A binder for this site on the methylated-DNA--protein-cysteine methyltransferase of Salmonella typhimurium had to reconcile two kinds of chemistry. Much of the surface consisted of alanines and glycines, which offer little beyond methyl groups and backbone, while among them stood aromatic rings, aliphatic side chains and positively charged arginines. The problem was to cover the nonpolar parts closely without stranding charges away from water or a partner.

The target sequence was: MLRLLEEKIATPLGPLWVVCDEQFRLRAIEWEQYRDRMEQLLNIHYRHEGYERVSATNPGGLSDKLADYFAGNLAVIDTLETATGGTPFQREVWQALRAIPCGQVMHYGQLAAQLGRPGAARAVGAANGANPISIVVPCHRVIGRNGTLTGYAGGVQRKEWLLRHEGYLLL

The starting design, a minibinder of 84 residues, was: MRLSPRRREVLEKAARELREALEDLRRYGVEVTPALVAFYRSNYARQLAEQWREAAARGEAEELFGGPPLSQEEIEAALEELLR

Co-folded model of the target and the binder:
């Protein structure tokens, strides 16, 4: 039985759920607007093991650290521990996302090539679209024009805001 | 639901793109369970519904989508049918 500690915090982009385990590793971050998506992913990853959700205040200091990110301490999200379900391929993609420096972006094809899988751009995009931990696993730093399911981590307006907040200028 | 030619075209294109993404995930070793299919179907339907509503707010829903906005639930059902 996995106990998940959760808090909904206010951000400039709307209410955001922060979810971690009892070791304070992030398991989910998702906008309240897309809470159903978060619940789908939690069930996909943890229903077999079983999990329960417990309200918490600033579990592990994580809510404060996310507030610091929104306040301009951009590097703080690189310090946060995560633990994800998913397949080995999905985890490989999510780990590669965290290696994209703040203020930079990568196209799906570049990310696929970096993983040693140059033909996998669509699959990488699909894995990016199943990212359970918004912002901290920075799916917003991957861009492209393919229009596939994989292009909408949190919506275009939020993606533009995050990229601008991180110092990447949009044309 | 009534399907104009443009509305059918929009939904069929979405279904093809979803099918192709799922096939690519399988190719790279992802187990594509019914729950994961439902996740992607719901996620894509939500995005399409948002785009459709934005187009309607600009008076462009008929031109771009072939009619007034479908709800996420209606799009999801259409995608489920088309993916069978």

All structures and binding effects described here were predicted by computation, and none was measured in a laboratory. The binder met the target with two helices and the loop between them. Each round applied one or more swaps to the running best, which at first was the starting design.

Round 1 combined Asp24Glu and Glu50Arg. On the binder's first helix, Asp24 lay against target Arg122 and Ala123 and formed a salt bridge with the arginine; on the second, Glu50 hydrogen-bonded to target Tyr34. Predicted affinity hardly moved, and neither swap was kept. Glu24 traded the salt bridge for hydrogen bonds to the backbone of Arg122 and Ala123, while Arg50 left Tyr34 for target Val156. Gains and losses may have cancelled.

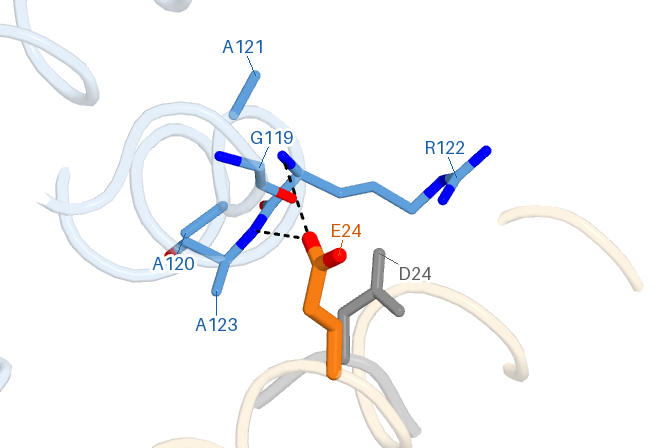
Asp24Glu is shown beside target Ala120, Arg122 and Ala123, with the old side chain in gray, the new one in orange and target residues in blue. Here and below, any dashes link polar atoms that lie close in one sampled model; the discussion ignores those that don't recur across predictions.

Round 2 made Tyr28Phe and Ser42Ala. Binder Tyr28, on the first helix, rested among target Phe89, Arg117, Ala120 and Ala123, whereas Ser42, on the second, only grazed target Gln40. The variant was predicted to bind about as well as the running best, which stayed in place. Phe28 retained all the tyrosine's neighbors and Ala42 remained marginal, suggesting that neither hydroxyl contributed much.

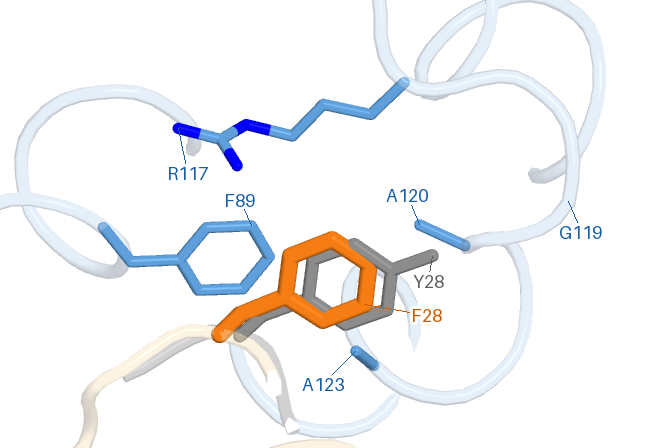
Tyr28Phe is shown among target Phe89, Arg117, Ala120 and Ala123.

Round 3 brought together Leu25Met, Arg46Phe and Glu50Tyr. Leu25 of the first helix sat against target Phe89, Ala123 and Ala126. Arg46 of the second leaned on target Tyr34, the hydrogen-bond partner of Glu50, close to the like charge of target Arg37. Predicted affinity fell steeply, and the swaps were discarded. The binder could no longer be placed reliably. A poorer fit of flexible methionine or a disturbance around Tyr34 could have been responsible.

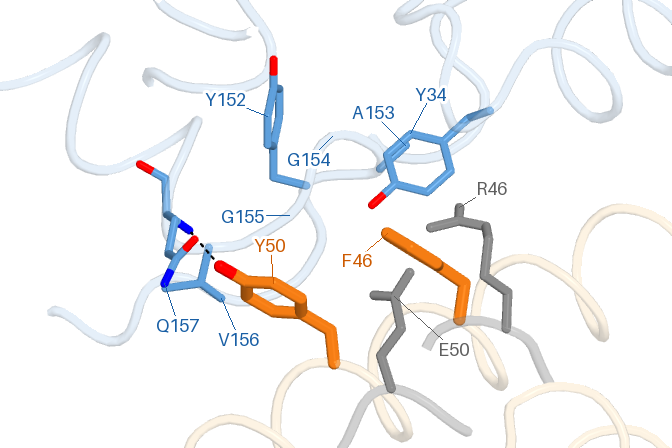
Arg46Phe and Glu50Tyr are shown with target Tyr34 and the stretch from Tyr152 to Gln157.

In round 4, Tyr28Gln replaced the ring that lay among target Phe89, Arg117, Ala120 and Ala123. By the model, the design was about as likely to bind as before, and it was not adopted. Gln28 still touched Phe89 and formed a hydrogen bond to Arg117, which perhaps made up for the lost contact with the alanines.

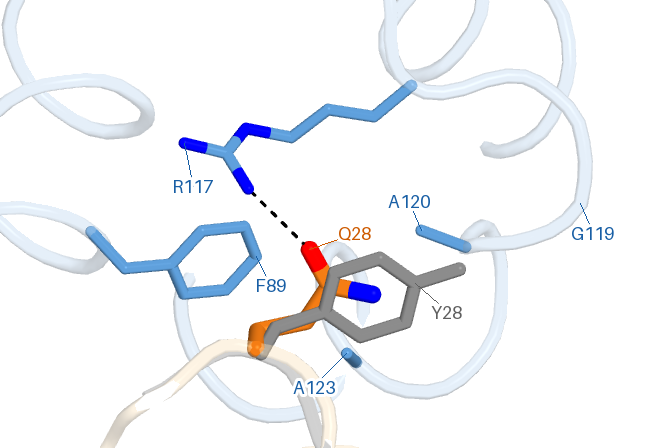
Tyr28Gln is shown with target Phe89, Arg117, Ala120 and Ala123.

Round 5 paired Leu25Ile with Phe39Ile. Leu25 covered target Phe89, Ala123 and Ala126, and Phe39, on the binder's second helix, lay among target Arg37, Gln40, Leu41, Ile44 and Ala130. The pair was predicted to impair binding severely and was dropped. No trustworthy arrangement of the complex emerged. Isoleucine is nonpolar, but it branches next to the backbone and lacks the reach of a ring, so shape probably mattered at one or both positions.

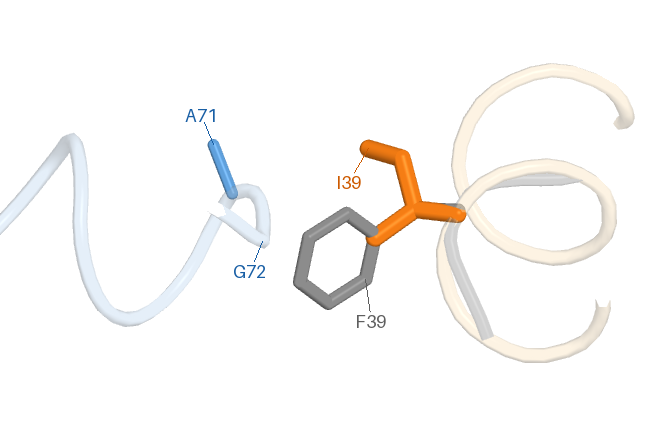
Phe39Ile is shown near target Ala71 and Gly72, with the old binder laid onto the new pose.

Round 6 introduced Leu18Met, Phe39His and Ser42Asn. Binder Leu18 and Ser42 merely brushed target Leu149 and Gln40, respectively, while Phe39 occupied the patch around target Leu41 and Ile44. This design was predicted to bind far worse and was set aside. Its position on the target was uncertain. Placing polar histidine on a largely nonpolar patch was a plausible cause, although the accompanying swaps could not be excluded.

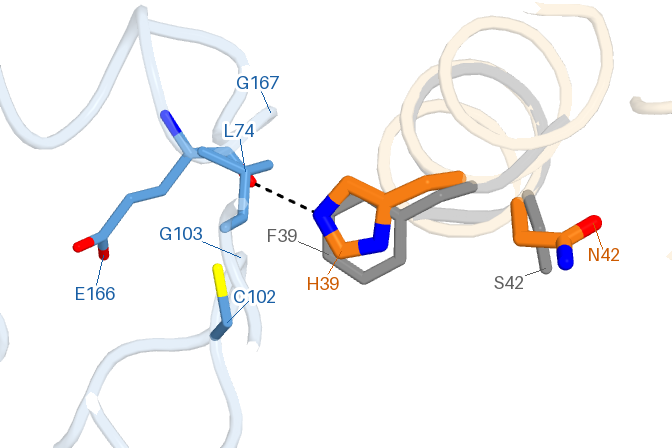
Phe39His and Ser42Asn are shown with target Leu74, Cys102 and Glu166, the old binder being laid onto the new pose.

Round 7 tested Leu18Val alone, shortening a first-helix side chain that just reached target Leu149. Predicted affinity held level, and the leucine stayed. Val18 made no lasting contact with the target, so the original touch was probably worth little.

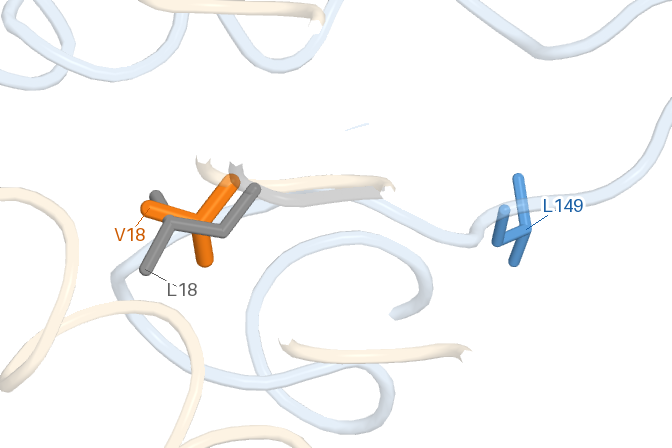
Leu18Val is shown with target Leu149.

Round 8 made Tyr44Ile on the binder's second helix, where the tyrosine lay against target Leu149. Predicted affinity rose, and the variant became the running best. The new isoleucine had no persistent target contact, while binder Arg46 gained a hydrogen bond to the backbone of target Ala153. That bond had also appeared in rounds 2 and 4 without benefit, so the contacts did not readily explain the gain.

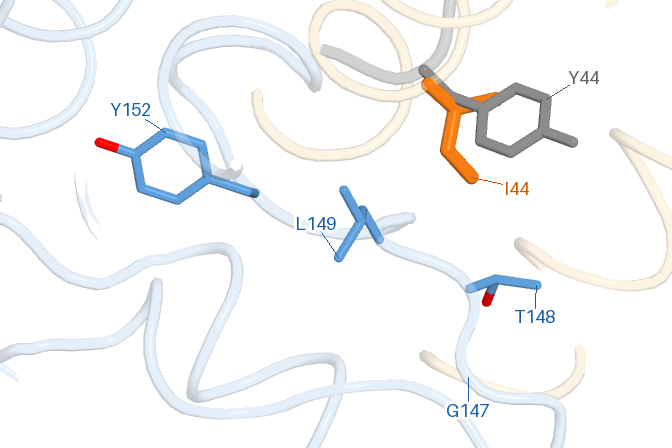
Tyr44Ile is shown near target Gly147, Thr148, Leu149 and Tyr152.

Round 9 combined Phe39Val, Tyr40Trp and Arg46Trp, all on the second helix. Phe39 filled the patch around target Leu41, and Arg46 engaged target Tyr34 and Ala153. Binder Tyr40 lay over target Ala126 and Ala130 and hydrogen-bonded to the Ala126 backbone. The model made this design far less likely to bind, and it was rejected. Without a dependable complex, the cause could only be guessed: valine offered less surface, and either tryptophan might have been too bulky.

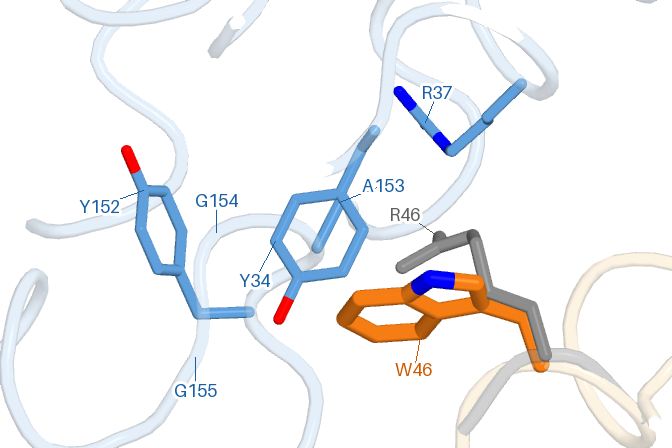
Arg46Trp is shown with target Tyr34, Arg37, Tyr152 and Ala153, the old binder being laid onto the new pose.

Round 10 made Ser42Ala, Asn43Ser and Ala57Arg on the same helix. Ser42 skimmed target Gln40, Asn43 skimmed target Arg37 and Gly129, and Ala57 had no regular partner. Together the swaps were predicted to improve binding, and all were carried forward. Ala42 still only grazed Gln40, and Ser43 and Arg57 held no stable target contact, although Val30 in the binder's loop regained contact with target Gln90. Better helix stability or less crowding might have helped, but no single swap could be credited.

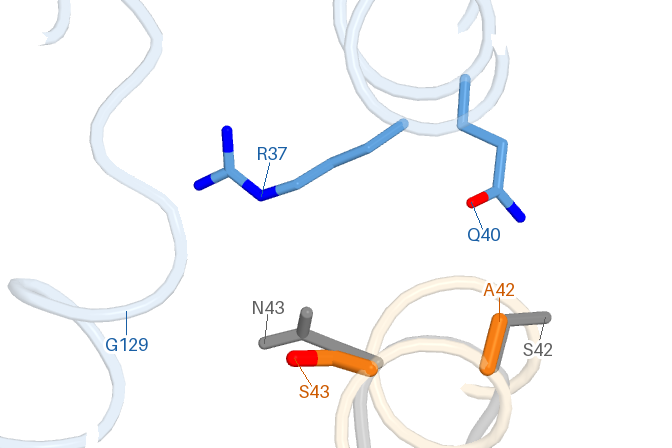
Asn43Ser and Ser42Ala are shown beside target Arg37, Gln40 and Gly129.

In round 11, Ala21Val enlarged a first-helix residue that lightly touched target Arg122 and Ala126. Predicted affinity was essentially unchanged, and the running best stood. Val21 pressed against target Arg122 and Leu149, and binder Gln47 reached target Thr148 and Tyr152. Meanwhile binder Val30 lost target Gln90 and binder Tyr40 lost target Ala130, so contact seemed to have shifted more than grown.

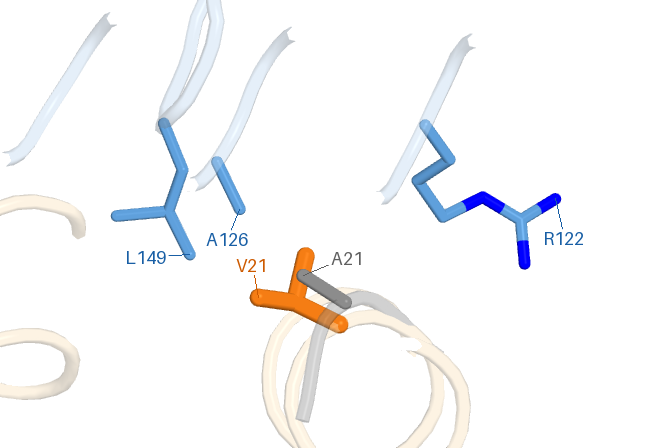
Ala21Val is shown with target Arg122, Ala126 and Leu149.

Round 12 joined Ala21Val to Ile44Tyr. Ala21 lay at the edge of target Arg122 and Ala126, and the binder's Ile44 had no regular target partner. The design was predicted to bind slightly better and became the running best. Val21 rested on Arg122 and the restored Tyr44 on target Leu149, while binder Glu20 and Asp24 lost their close packing but kept salt bridges to Arg122. Since valine alone had been neutral and removing this tyrosine had earlier helped, the value of position 44 apparently depended on the surrounding sequence, though the margin was small.

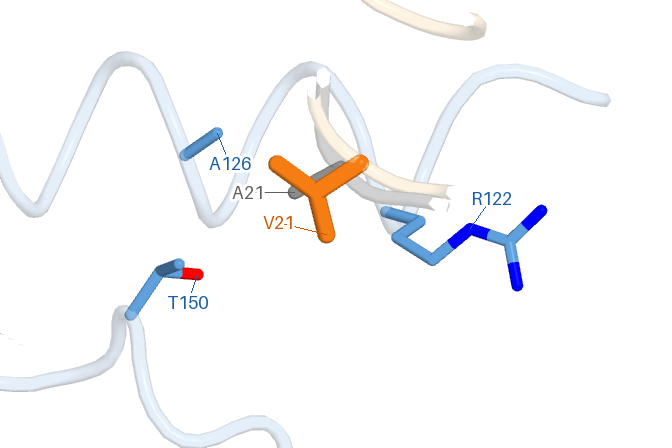
Ala21Val is shown with target Arg122, Ala126 and Thr150.

Round 13 made Leu25Val and Tyr44Phe. Leu25 now covered target Ala123 and Ala126, and Tyr44 touched target Leu149. Predicted affinity fell sharply, and both swaps were discarded. Val25 scarcely reached the alanines, and Phe44 lost hold of Leu149. Binder Tyr28 also left Ala123, and binder Val30 slid from target Thr87 and Phe89 to Pro88. Alanines cannot extend to fill a gap, so the shorter valine may have unsettled this region, although its effect was not isolated.

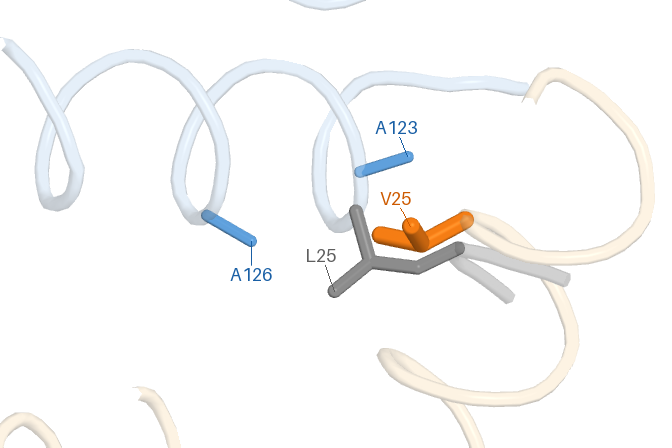
Leu25Val is shown opposite target Ala123 and Ala126.

Round 14 introduced Glu20Asp, Tyr28Val and Glu50Ile. Glu20 formed a salt bridge with target Arg122, Tyr28 spanned target Phe89, Arg117, Ala120 and Ala123, and Glu50 hydrogen-bonded to target Tyr34. The combination was predicted to impair binding and was not kept. Asp20 preserved the salt bridge, but Val28 reached only Phe89 and Ala123, and Ile50 could not hydrogen-bond to Tyr34. That bond had been lost without net cost in round 1, which pointed tentatively to the smaller residue at 28 or to the lower helix propensity of aspartate and valine.

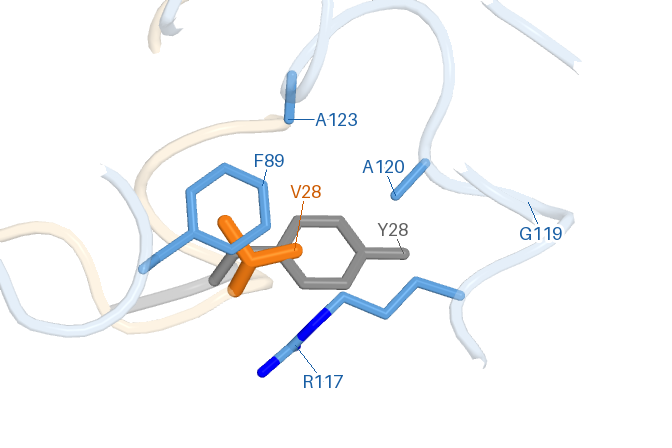
Tyr28Val is shown among target Phe89, Arg117, Ala120 and Ala123.

Round 15 tested Val21His, at the position resting on target Arg122. By the model, binding became far less likely, and the valine stayed. The complex was too uncertain for new contacts to be read. Alanine and valine had both been accommodated, so a larger, polar ring probably found no room beside the arginine.

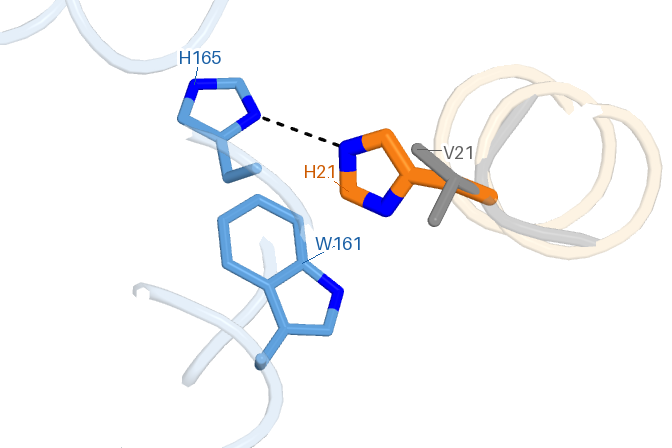
Val21His is shown near target Trp161 and His165, with the old binder laid onto the new pose.

Round 16 made Tyr40Trp alone, replacing the binder ring that lay on target Ala126 and hydrogen-bonded to its backbone. The variant was predicted to bind far worse and was dropped. No well-defined binding mode remained. Tryptophan is wider and carries its hydrogen-bond donor elsewhere, so it probably could not reproduce the tyrosine's close approach to the target helix. The same swap might have sufficed to cause the loss in round 9.

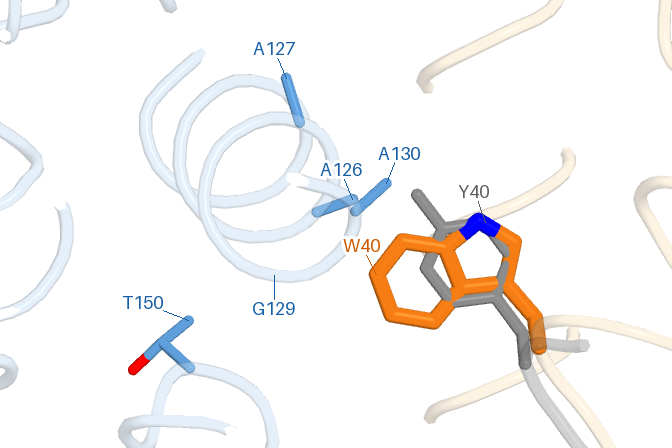
Tyr40Trp is shown with target Ala126, Ala127, Gly129, Ala130 and Thr150.

In round 17, Glu50Tyr replaced the binder's hydrogen-bond partner for target Tyr34. Predicted affinity stayed about the same, and the glutamate was retained. Tyr50 only brushed target Val156 and Gln157. Binder Asp24 settled against target Arg122 and Ala123, while binder Val21 and Tyr44 lost their contacts. The bond to Tyr34 again seemed dispensable, making this swap a less likely cause of the loss in round 3.

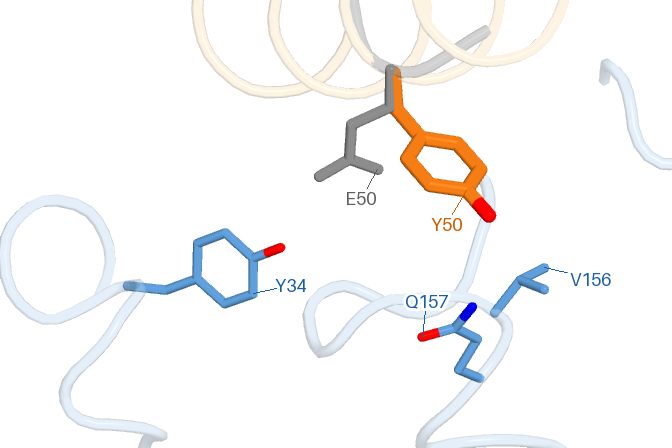
Glu50Tyr is shown with target Tyr34, Val156 and Gln157.

Round 18 paired Tyr44Trp with Gln51Glu. Tyr44 lay against target Leu149, and Gln51, farther along the second helix, had no consistent target contact. The swaps were predicted neither to improve nor to impair binding appreciably, and were left out. Trp44 made no lasting contact, Glu51 just reached target Thr150, and binder Asp24 again drew close to target Arg122 and Ala123. The tolerated tryptophan suggested that position 44 had room to spare.

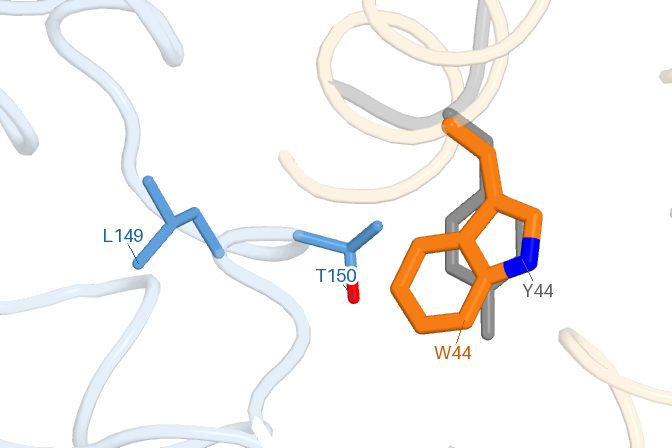
Tyr44Trp is shown beside target Leu149 and Thr150.

The best design overall was that of round 12. It differed from the start by Ala21Val, Ser42Ala, Asn43Ser and Ala57Arg, with position 44 returned to tyrosine. It was predicted to bind far better than the starting design, and its interface was modelled with confidence.

Its sequence was: MRLSPRRREVLEKAARELREVLEDLRRYGVEVTPALVAFYRASYARQLAEQWREAARRGEAEELFGGPPLSQEEIEAALEELLR

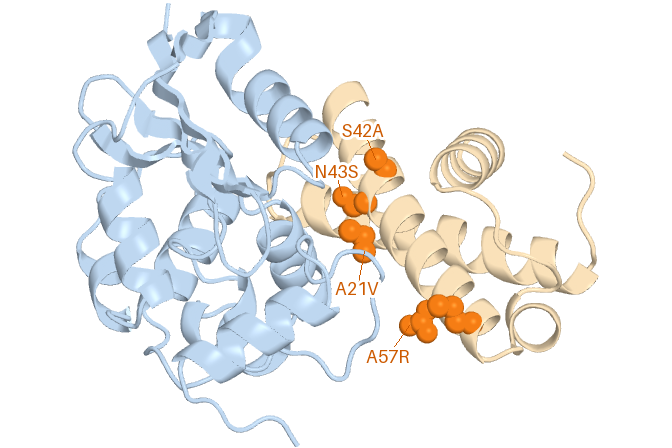
The whole final complex is shown with the target in pale blue, the binder in pale orange and the side chains that differ from the start as orange spheres.

The predictions favored a binder that kept a closely fitted nonpolar center. Tyr40 lay on target Ala126 and bonded to its backbone, Leu25 covered target Ala123 and Ala126, and Phe39 filled the patch around target Leu41, Ile44 and Ala130. The evidence was most direct for Tyr40, since Leu25 and Phe39 were only changed alongside other residues, though always with large predicted losses. Beside this center, binder Val30 met target Thr87, Phe89 and Gln90, and position 28 accepted tyrosine, phenylalanine or glutamine, each long enough to reach target Arg117. Target Arg122 was met by acidic side chains at binder positions 20 and 24 and a small nonpolar one at 21.

Binder positions 18, 44 and 50 were more permissive, and the predicted gains came from swaps at lightly engaged positions, including the set that placed small residues at 42 and 43 and arginine at 57. The predictions argued against histidine at 21 and tryptophan at 40 and, less directly, against valine at 28 or any of the replacements tried for Leu25 and Phe39, even those that remained nonpolar.